Target, an N-acetyltransferase domain-containing protein: MPESVIRPARPNEYDAIARLWMESWCSTGLETPSDKLLELLQERVPREVAGGWSLYVADDDGRLAAMLAINLPRLYLDQLMIAPAYQGRSLGRRLLAFTHELLPDEVWLRCAEGNEKAWRWYEREGFVLEKKEADPLHGRIMKYYRWKRESHDTR

Starting design, a 79-residue minibinder: MKTLNFSYDEVYDEMSKGKTEKQKKALRKFLRENLKESQRKVSKEFFKNGGTDPKEGFKELVEYLDLKMFVLSMNDGEQ

The site includes a helical face of the target bearing Lys36, Leu37, Leu40 and Leu41, a loop carrying Pro136, Leu137 and His138, and a region around Trp21, Trp25, Gln79 and Arg110. The binder's second helix rests against the loop, its third helix touches both loop and helical face, and its tail, from Met74 onward, reaches toward the tryptophans and nearby strands.

All structures and binding effects here are computational predictions, with no experimental measurement behind them. Each variant is made from the running best, initially the starting design, and compared with it.

## Positions 23, 30 and 67

Does changing Gln23 to Met, Phe30 to Tyr and Leu67 to Lys compromise predicted binding? Yes, severely.

The variant has no reliable placement on the target, so its new contacts are unknown. Originally, Gln23 touches target Pro136, Phe30 touches target Leu137, and Leu67 lies against target Lys36, Leu37 and Leu40. A positive charge beside those leucines and a lysine is a plausible liability, although no mutation is tested alone.

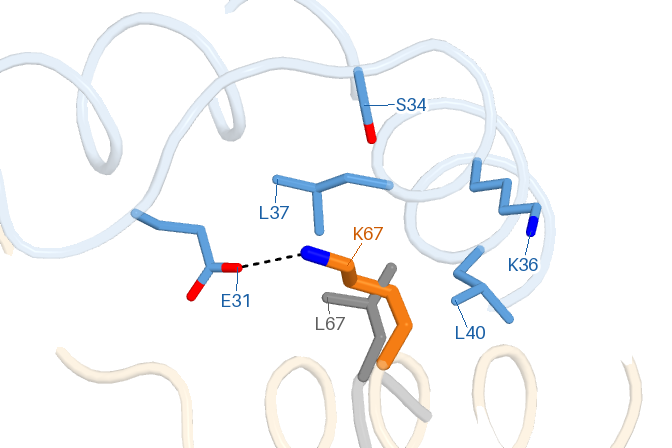
Leu67 to Lys near target Lys36, Leu37 and Leu40, with the old side chain gray, the new one orange and target residues blue. Here and below, any dashes link polar atoms that lie close in one sampled model; the text goes by what most predictions agree on, which may be fewer bonds.

## Positions 30, 68 and 69

Would Phe30 to Met, Lys68 to Ala and Met69 to Gln tighten or loosen the modelled grip? Loosen it greatly.

Again the binder's position is uncertain. In the starting design, Phe30 and Met69 both cover target Leu137, while Lys68 leans on target Leu40. Losing a ring, shortening the lysine and adding a polar amide may together remove too much nonpolar contact.

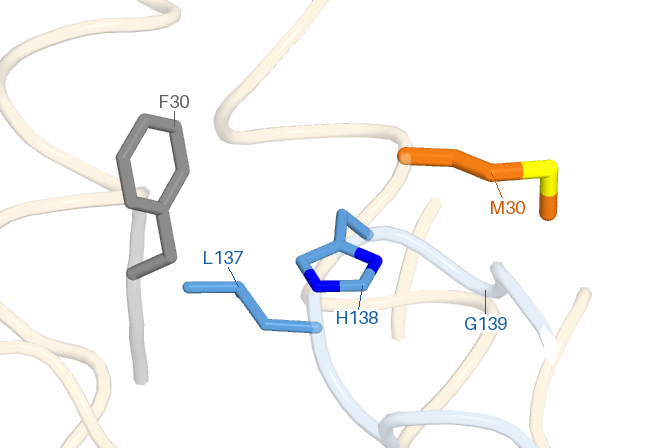
Phe30 to Met near target Leu137 and His138, with the variant laid onto the earlier design's pose.

## Positions 74 and 75

Do Met74 to Leu and Asn75 to Tyr leave predicted binding better or worse? Worse.

Met74 touches target Trp21 and Trp25. Leucine keeps Trp25 and adds target Met142 and a backbone hydrogen bond to target Arg110, but leaves Trp21. Tyr75 reaches Trp21 and target Arg44 while staying against target Gln79. However, the backbone hydrogen bonds from binder positions 75 and 77 to target Tyr76 disappear, so the bulkier ring may unsettle the tail.

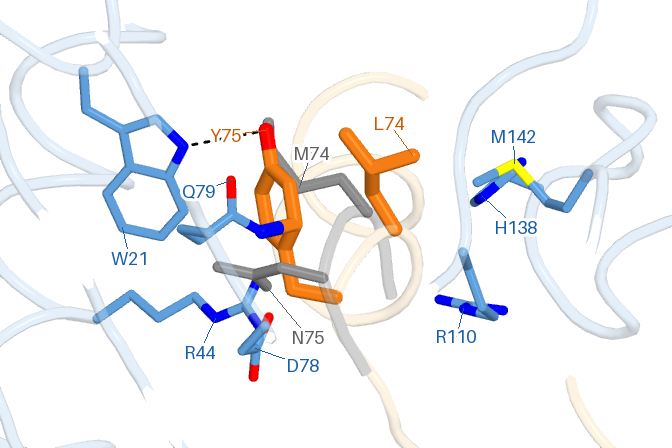
Asn75 to Tyr and Met74 to Leu among target Trp21, Arg44, Gln79, Arg110 and Met142.

## Positions 23 and 78

Is predicted binding preserved with Gln23 to Trp and Glu78 to Leu? No, it falls sharply.

The binder shifts. Position 23 moves from target Pro136 to Leu137, and binder Lys22 and Ala26 each lose contact with part of that loop. Position 78 gives up its salt bridge to target Arg74 and settles by target Ser24, Thr28 and Gln87, with a backbone hydrogen bond to target Leu80. These new contacts apparently do not compensate for the disruption.

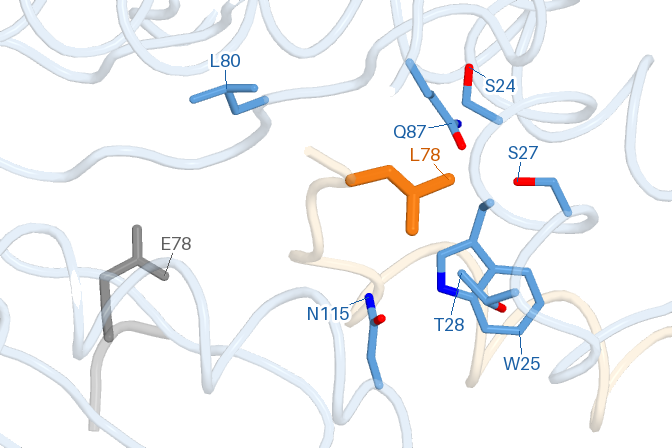
Glu78 to Leu near target Ser24, Thr28, Leu80 and Gln87, with the old binder laid onto the new pose.

## Positions 30, 71 and 72

Do Phe30 to Leu, Val71 to Leu and Leu72 to Ile compromise computed binding? Yes, heavily.

No dependable binding arrangement emerges. Before mutation, Phe30 meets target Leu137, Val71 fits against target Leu40 and Leu41, and Leu72 only grazes the target. All the replacements are hydrophobic, which suggests that shape matters as well as greasiness.

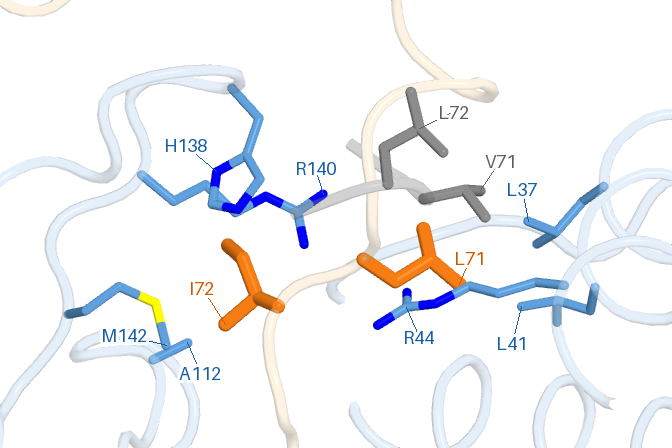
Val71 to Leu and Leu72 to Ile near target Leu37, Leu41 and Arg44.

## Positions 68, 76 and 78

Would Lys68 to Asn, Asp76 to Pro and Glu78 to Phe tighten or loosen the predicted grip? Loosen it substantially.

Asn68 still touches target Leu40, but the binder moves. Position 76 trades its backbone hydrogen bond to target Arg110 for packing around target Leu80 and Tyr122. Phe78 lies against target Lys117 and Ala118, with no salt bridge to Arg74. Binder Ser73 also loses its hydrogen bonds to target Arg110 and Asp135. Proline restricts the backbone and lacks an amide hydrogen, which may contribute to the rearrangement.

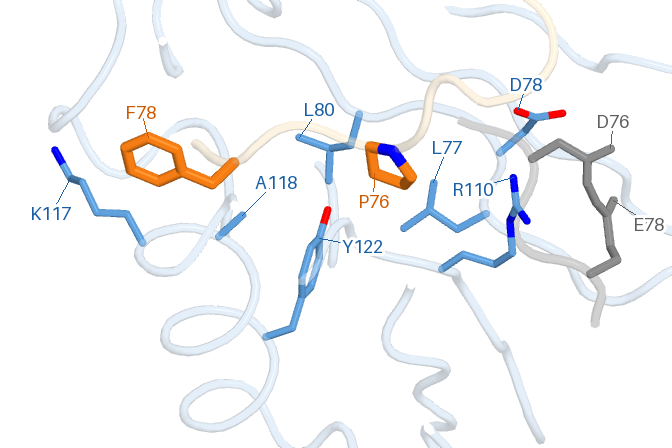
Asp76 to Pro and Glu78 to Phe near target Leu80, Lys117, Ala118 and Tyr122, with the old binder laid onto the new pose.

## Positions 68 and 73

With Lys68 to Gln and Ser73 to Arg, is the binder expected to bind better or worse? Better.

Gln68 touches target Leu40 just as lysine does. Arg73 replaces serine's hydrogen bond to target Asp135 with a salt bridge, keeping the contact with target Leu137 and the backbone hydrogen bond to target Arg110. Binder Leu72 now meets Leu137 too. The charge pairing is the likeliest source of the gain, despite the nearby positive charge of Arg110.

This variant becomes the running best. Its tail also sits differently, with Glu78 no longer paired with target Arg74.

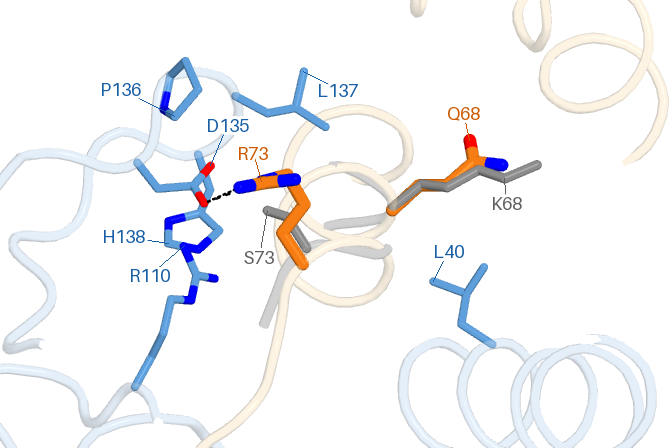
Ser73 to Arg and Lys68 to Gln with target Leu40, Arg110, Asp135 and Leu137.

## Positions 70, 73 and 78

Does modelled binding survive Phe70 to Tyr, Arg73 to Met and Glu78 to Asp? No, it is much reduced.

Tyr70 stays against target Trp25, Glu31 and Arg140 and adds a hydrogen bond to Trp25, but leaves target His138. Met73 lies along target Asp135, Leu137 and His138 without the salt bridge or the backbone hydrogen bond to Arg110. Position 78 makes little contact either way. The result fits a role for arginine's charge, though tyrosine may share responsibility.

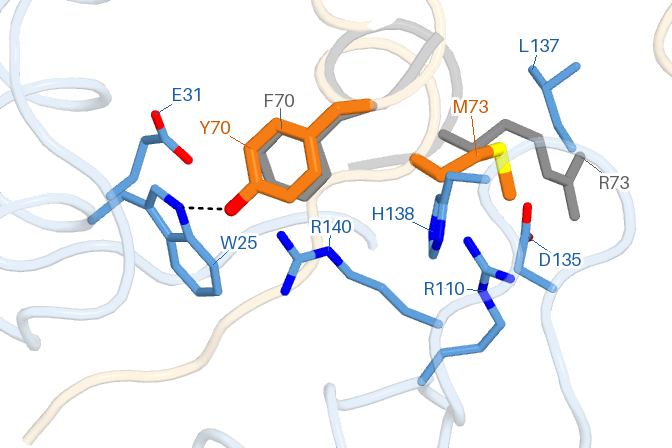
Arg73 to Met and Phe70 to Tyr among target Trp25, Glu31, Asp135, His138 and Arg140.

## Positions 68, 75 and 76

Do Gln68 to Lys, Asn75 to Ser and Asp76 to Asn compromise predicted binding? No, they improve it.

Position 68 regains its original lysine and still meets target Leu40. Position 75 exchanges hydrogen bonds to target Tyr76 and Arg110 for packing against target Cys111, Ala112 and Met142. Position 76 leaves Cys111 and Ala112 to rest on target Gln79 and Tyr122, hydrogen bonding to Tyr122 and the backbone of target Leu80. Binder Arg73 and Met74 gain backbone hydrogen bonds to target His138 and Arg110, respectively.

A smaller residue followed by a neutral amide may let the tail seat more closely. This variant is the new running best.

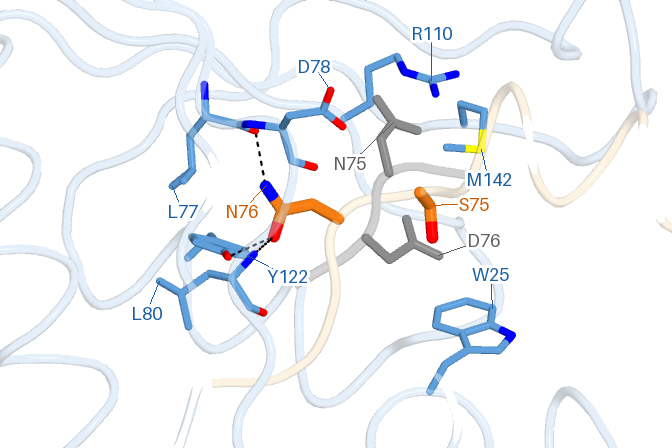
Asp76 to Asn and Asn75 to Ser near target Leu80, Arg110, Tyr122 and Met142.

## Positions 67 and 71

Would Leu67 to Ala and Val71 to Ile tighten or loosen the computed grip? Loosen it a great deal.

Leu67 spans target Lys36, Leu37 and Leu40, a patch that alanine hardly reaches. Ile71 keeps valine's contacts and adds Leu37, but apparently cannot make up the difference. Farther along, binder Met74 loses its backbone hydrogen bond to target Arg110.

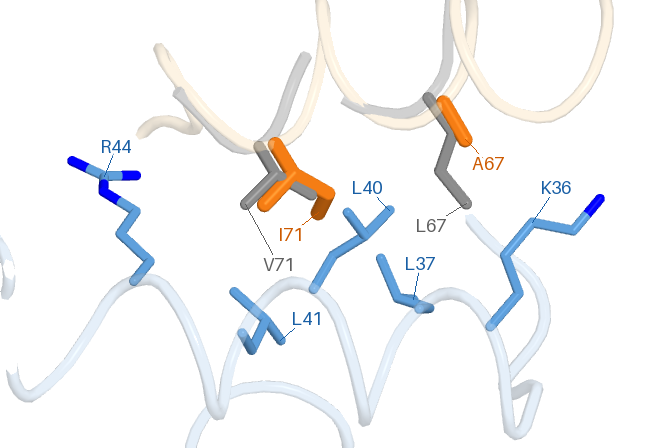
Val71 to Ile and Leu67 to Ala against target Lys36, Leu37, Leu40 and Leu41.

## Positions 74 and 78

Is predicted binding better or worse after Met74 to Gln and Glu78 to Arg? Worse.

Gln74 stays by target Trp21 and Trp25 and forms side-chain hydrogen bonds to target Trp21 and Gln79, but loses methionine's contact with target Leu41. Arg78 gives up glutamate's contact with target Thr28, and binder Ser75 leaves target Cys111 and Met142. The added hydrogen bonds may not repay the cost of moving a polar amide out of water into a largely nonpolar spot.

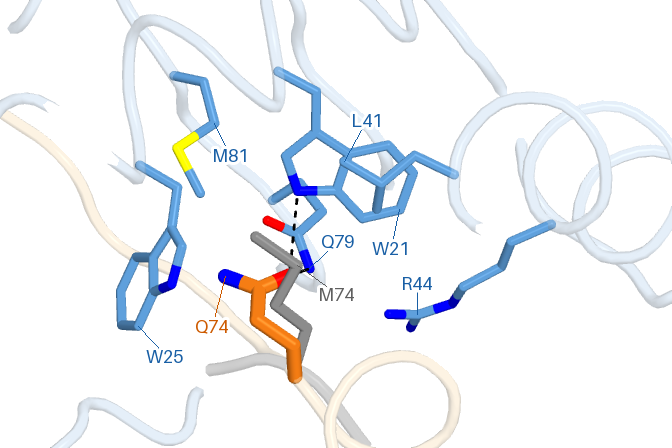
Met74 to Gln among target Trp21, Trp25, Leu41 and Gln79.

## Positions 67, 68 and 78

Is binding expected to hold up with Leu67 to Ala, Lys68 to Arg and Glu78 to Gln? No, it is reduced.

Ala67 touches target Lys36 but loses Leu37 and Leu40, and Gln78 leaves target Thr28. Arg68 keeps Leu40 and gains a salt bridge to target Glu43, while approaching the like charge of target Arg47. The decline is milder than in the earlier Ala67 variant, but the accompanying mutations differ, so the salt bridge cannot be credited.

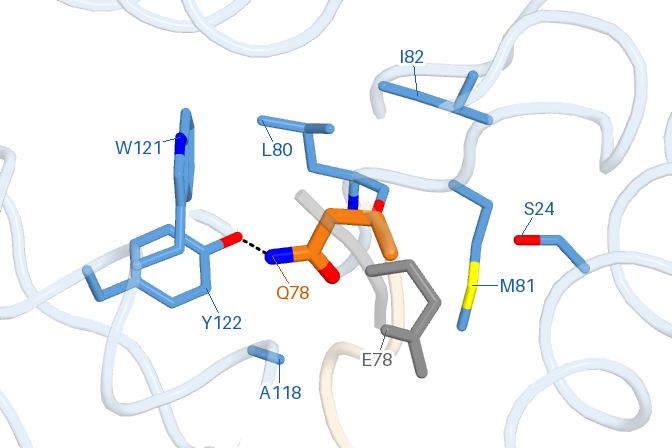
Glu78 to Gln near target Ser24, Leu80, Ile82, Ala118 and Trp121.

## Positions 26 and 72

Do Ala26 to Val and Leu72 to Val compromise modelled binding? Yes, they weaken it.

Both positions keep their partners, target Pro136 and Leu137 for position 26 and Leu137 for position 72, so these contacts do not explain the result. Elsewhere, binder Lys22 leaves Pro136, Arg73 stops packing against target His138, and Met74 loses its bond to target Arg110. Valine branches close to the backbone and suits helices less well than alanine or leucine, which may disturb the fit.

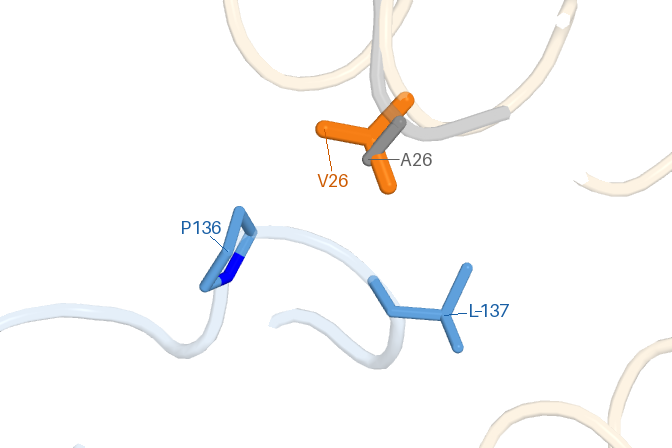
Ala26 to Val beside target Pro136 and Leu137.

## Positions 45, 67 and 79

Would Glu45 to Met, Leu67 to His and Gln79 to Ser tighten or loosen the predicted grip? Loosen it markedly.

Position 45 remains peripheral, and Ser79 picks up target Trp121 where glutamine makes little contact. His67 hydrogen bonds to target Glu31 but abandons Lys36, Leu37 and Leu40, while binder Phe70 loses Glu31. As with lysine and alanine at 67, poorer coverage of the target's leucines is a likely cause.

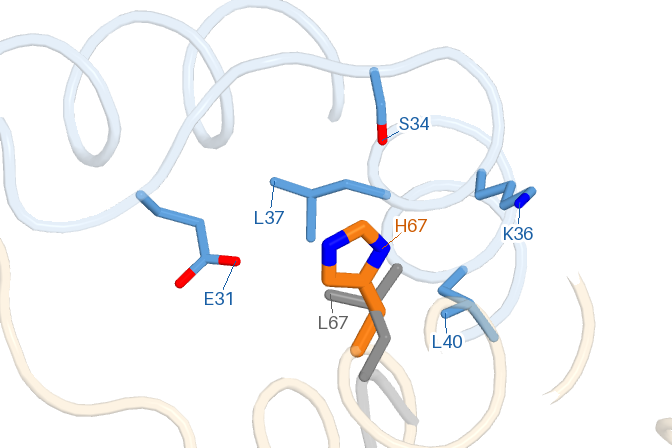
Leu67 to His near target Glu31, Lys36, Leu37 and Leu40.

## Positions 71 and 74

Do Val71 to Phe and Met74 to Phe leave computed binding better or worse? Far worse.

Phe71 leaves target Leu40 and Leu41 for Trp25, Glu31 and Leu37, and neighboring binder Phe70 loses Glu31. Phe74 keeps both target tryptophans and adds target Met81, but loses Leu41 and the backbone hydrogen bond to Arg110. The rigid rings may be too bulky for the spaces that valine and methionine fill.

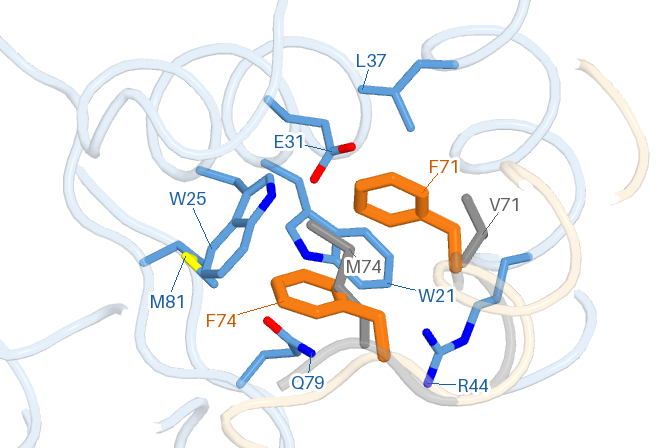
Met74 to Phe and Val71 to Phe among target Trp21, Trp25, Glu31, Leu37 and Met81.

## Positions 22, 30 and 79

Is predicted binding preserved with Lys22 to Ile, Phe30 to Met and Gln79 to Ser? No, it drops steeply.

Ile22 only brushes target Pro136, which lysine's longer chain lies against. Met30 still reaches target Leu137, and position 79 makes little contact before or after. Binder Ser75 loses target Cys111 and Met142, and Met74 swaps its backbone bond to target Arg110 for one to Arg44. The local changes scarcely explain so large a fall, although every variant replacing Phe30 fares poorly.

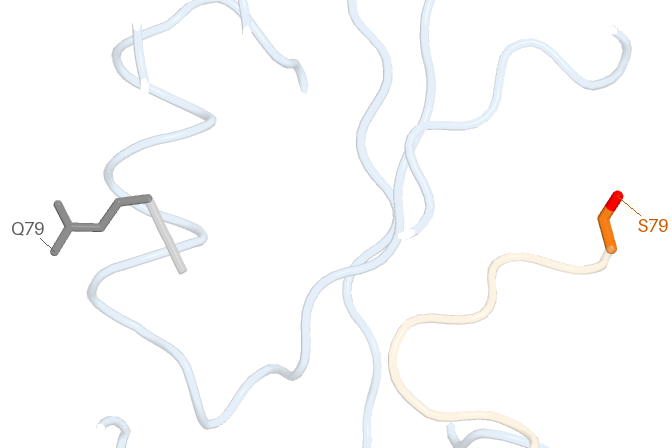
Gln79 to Ser, with the old binder laid onto the new pose and no target residue close enough to be drawn.

## What the target wants

The best design overall carries Ser73 to Arg, Asn75 to Ser and Asp76 to Asn, with Lys68 restored. Its interface is modelled with confidence, and it is predicted to bind better than the starting design.

Final design: MKTLNFSYDEVYDEMSKGKTEKQKKALRKFLRENLKESQRKVSKEFFKNGGTDPKEGFKELVEYLDLKMFVLRMSNGEQ

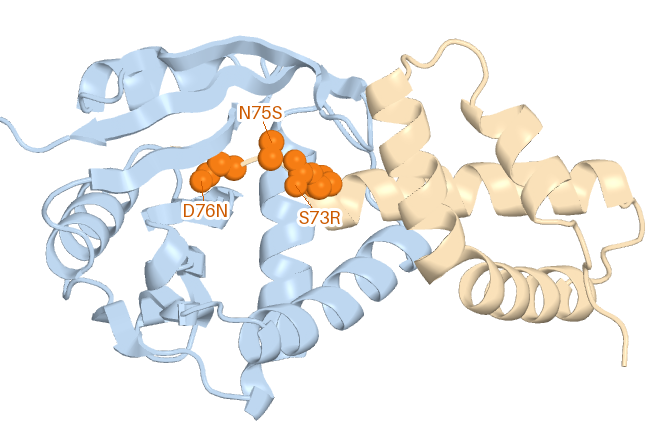
The whole final complex, with the target pale blue, the binder pale orange and side chains that differ from the start as orange spheres.

Because every variant combines mutations, preferences at single positions are inferences. On the target's helical face, the predictions favor leucine at binder position 67 and a compact valine at 71, together covering target Leu37, Leu40 and Leu41. Position 68 accommodates lysine or glutamine. Around target Pro136 and Leu137, they favor keeping a small Ala26, an aromatic Phe30 and nonpolar Met69 and Leu72, with Lys22 and Gln23 alongside. Binder Phe70 provides a ring against target Trp25 and His138, and Arg73 supplies a positive partner for target Asp135.

In the tail, the predictions favor flexible, nonpolar Met74 against the target's tryptophans and Leu41, a small Ser75 by target Cys111 and Met142, and a neutral Asn76 that hydrogen bonds to target Leu80 and Tyr122. They argue against shrinking position 67 or making it polar, putting rings at 71, 74 or 75, placing proline at 76, and gaining hydrogen bonds at the expense of nonpolar packing.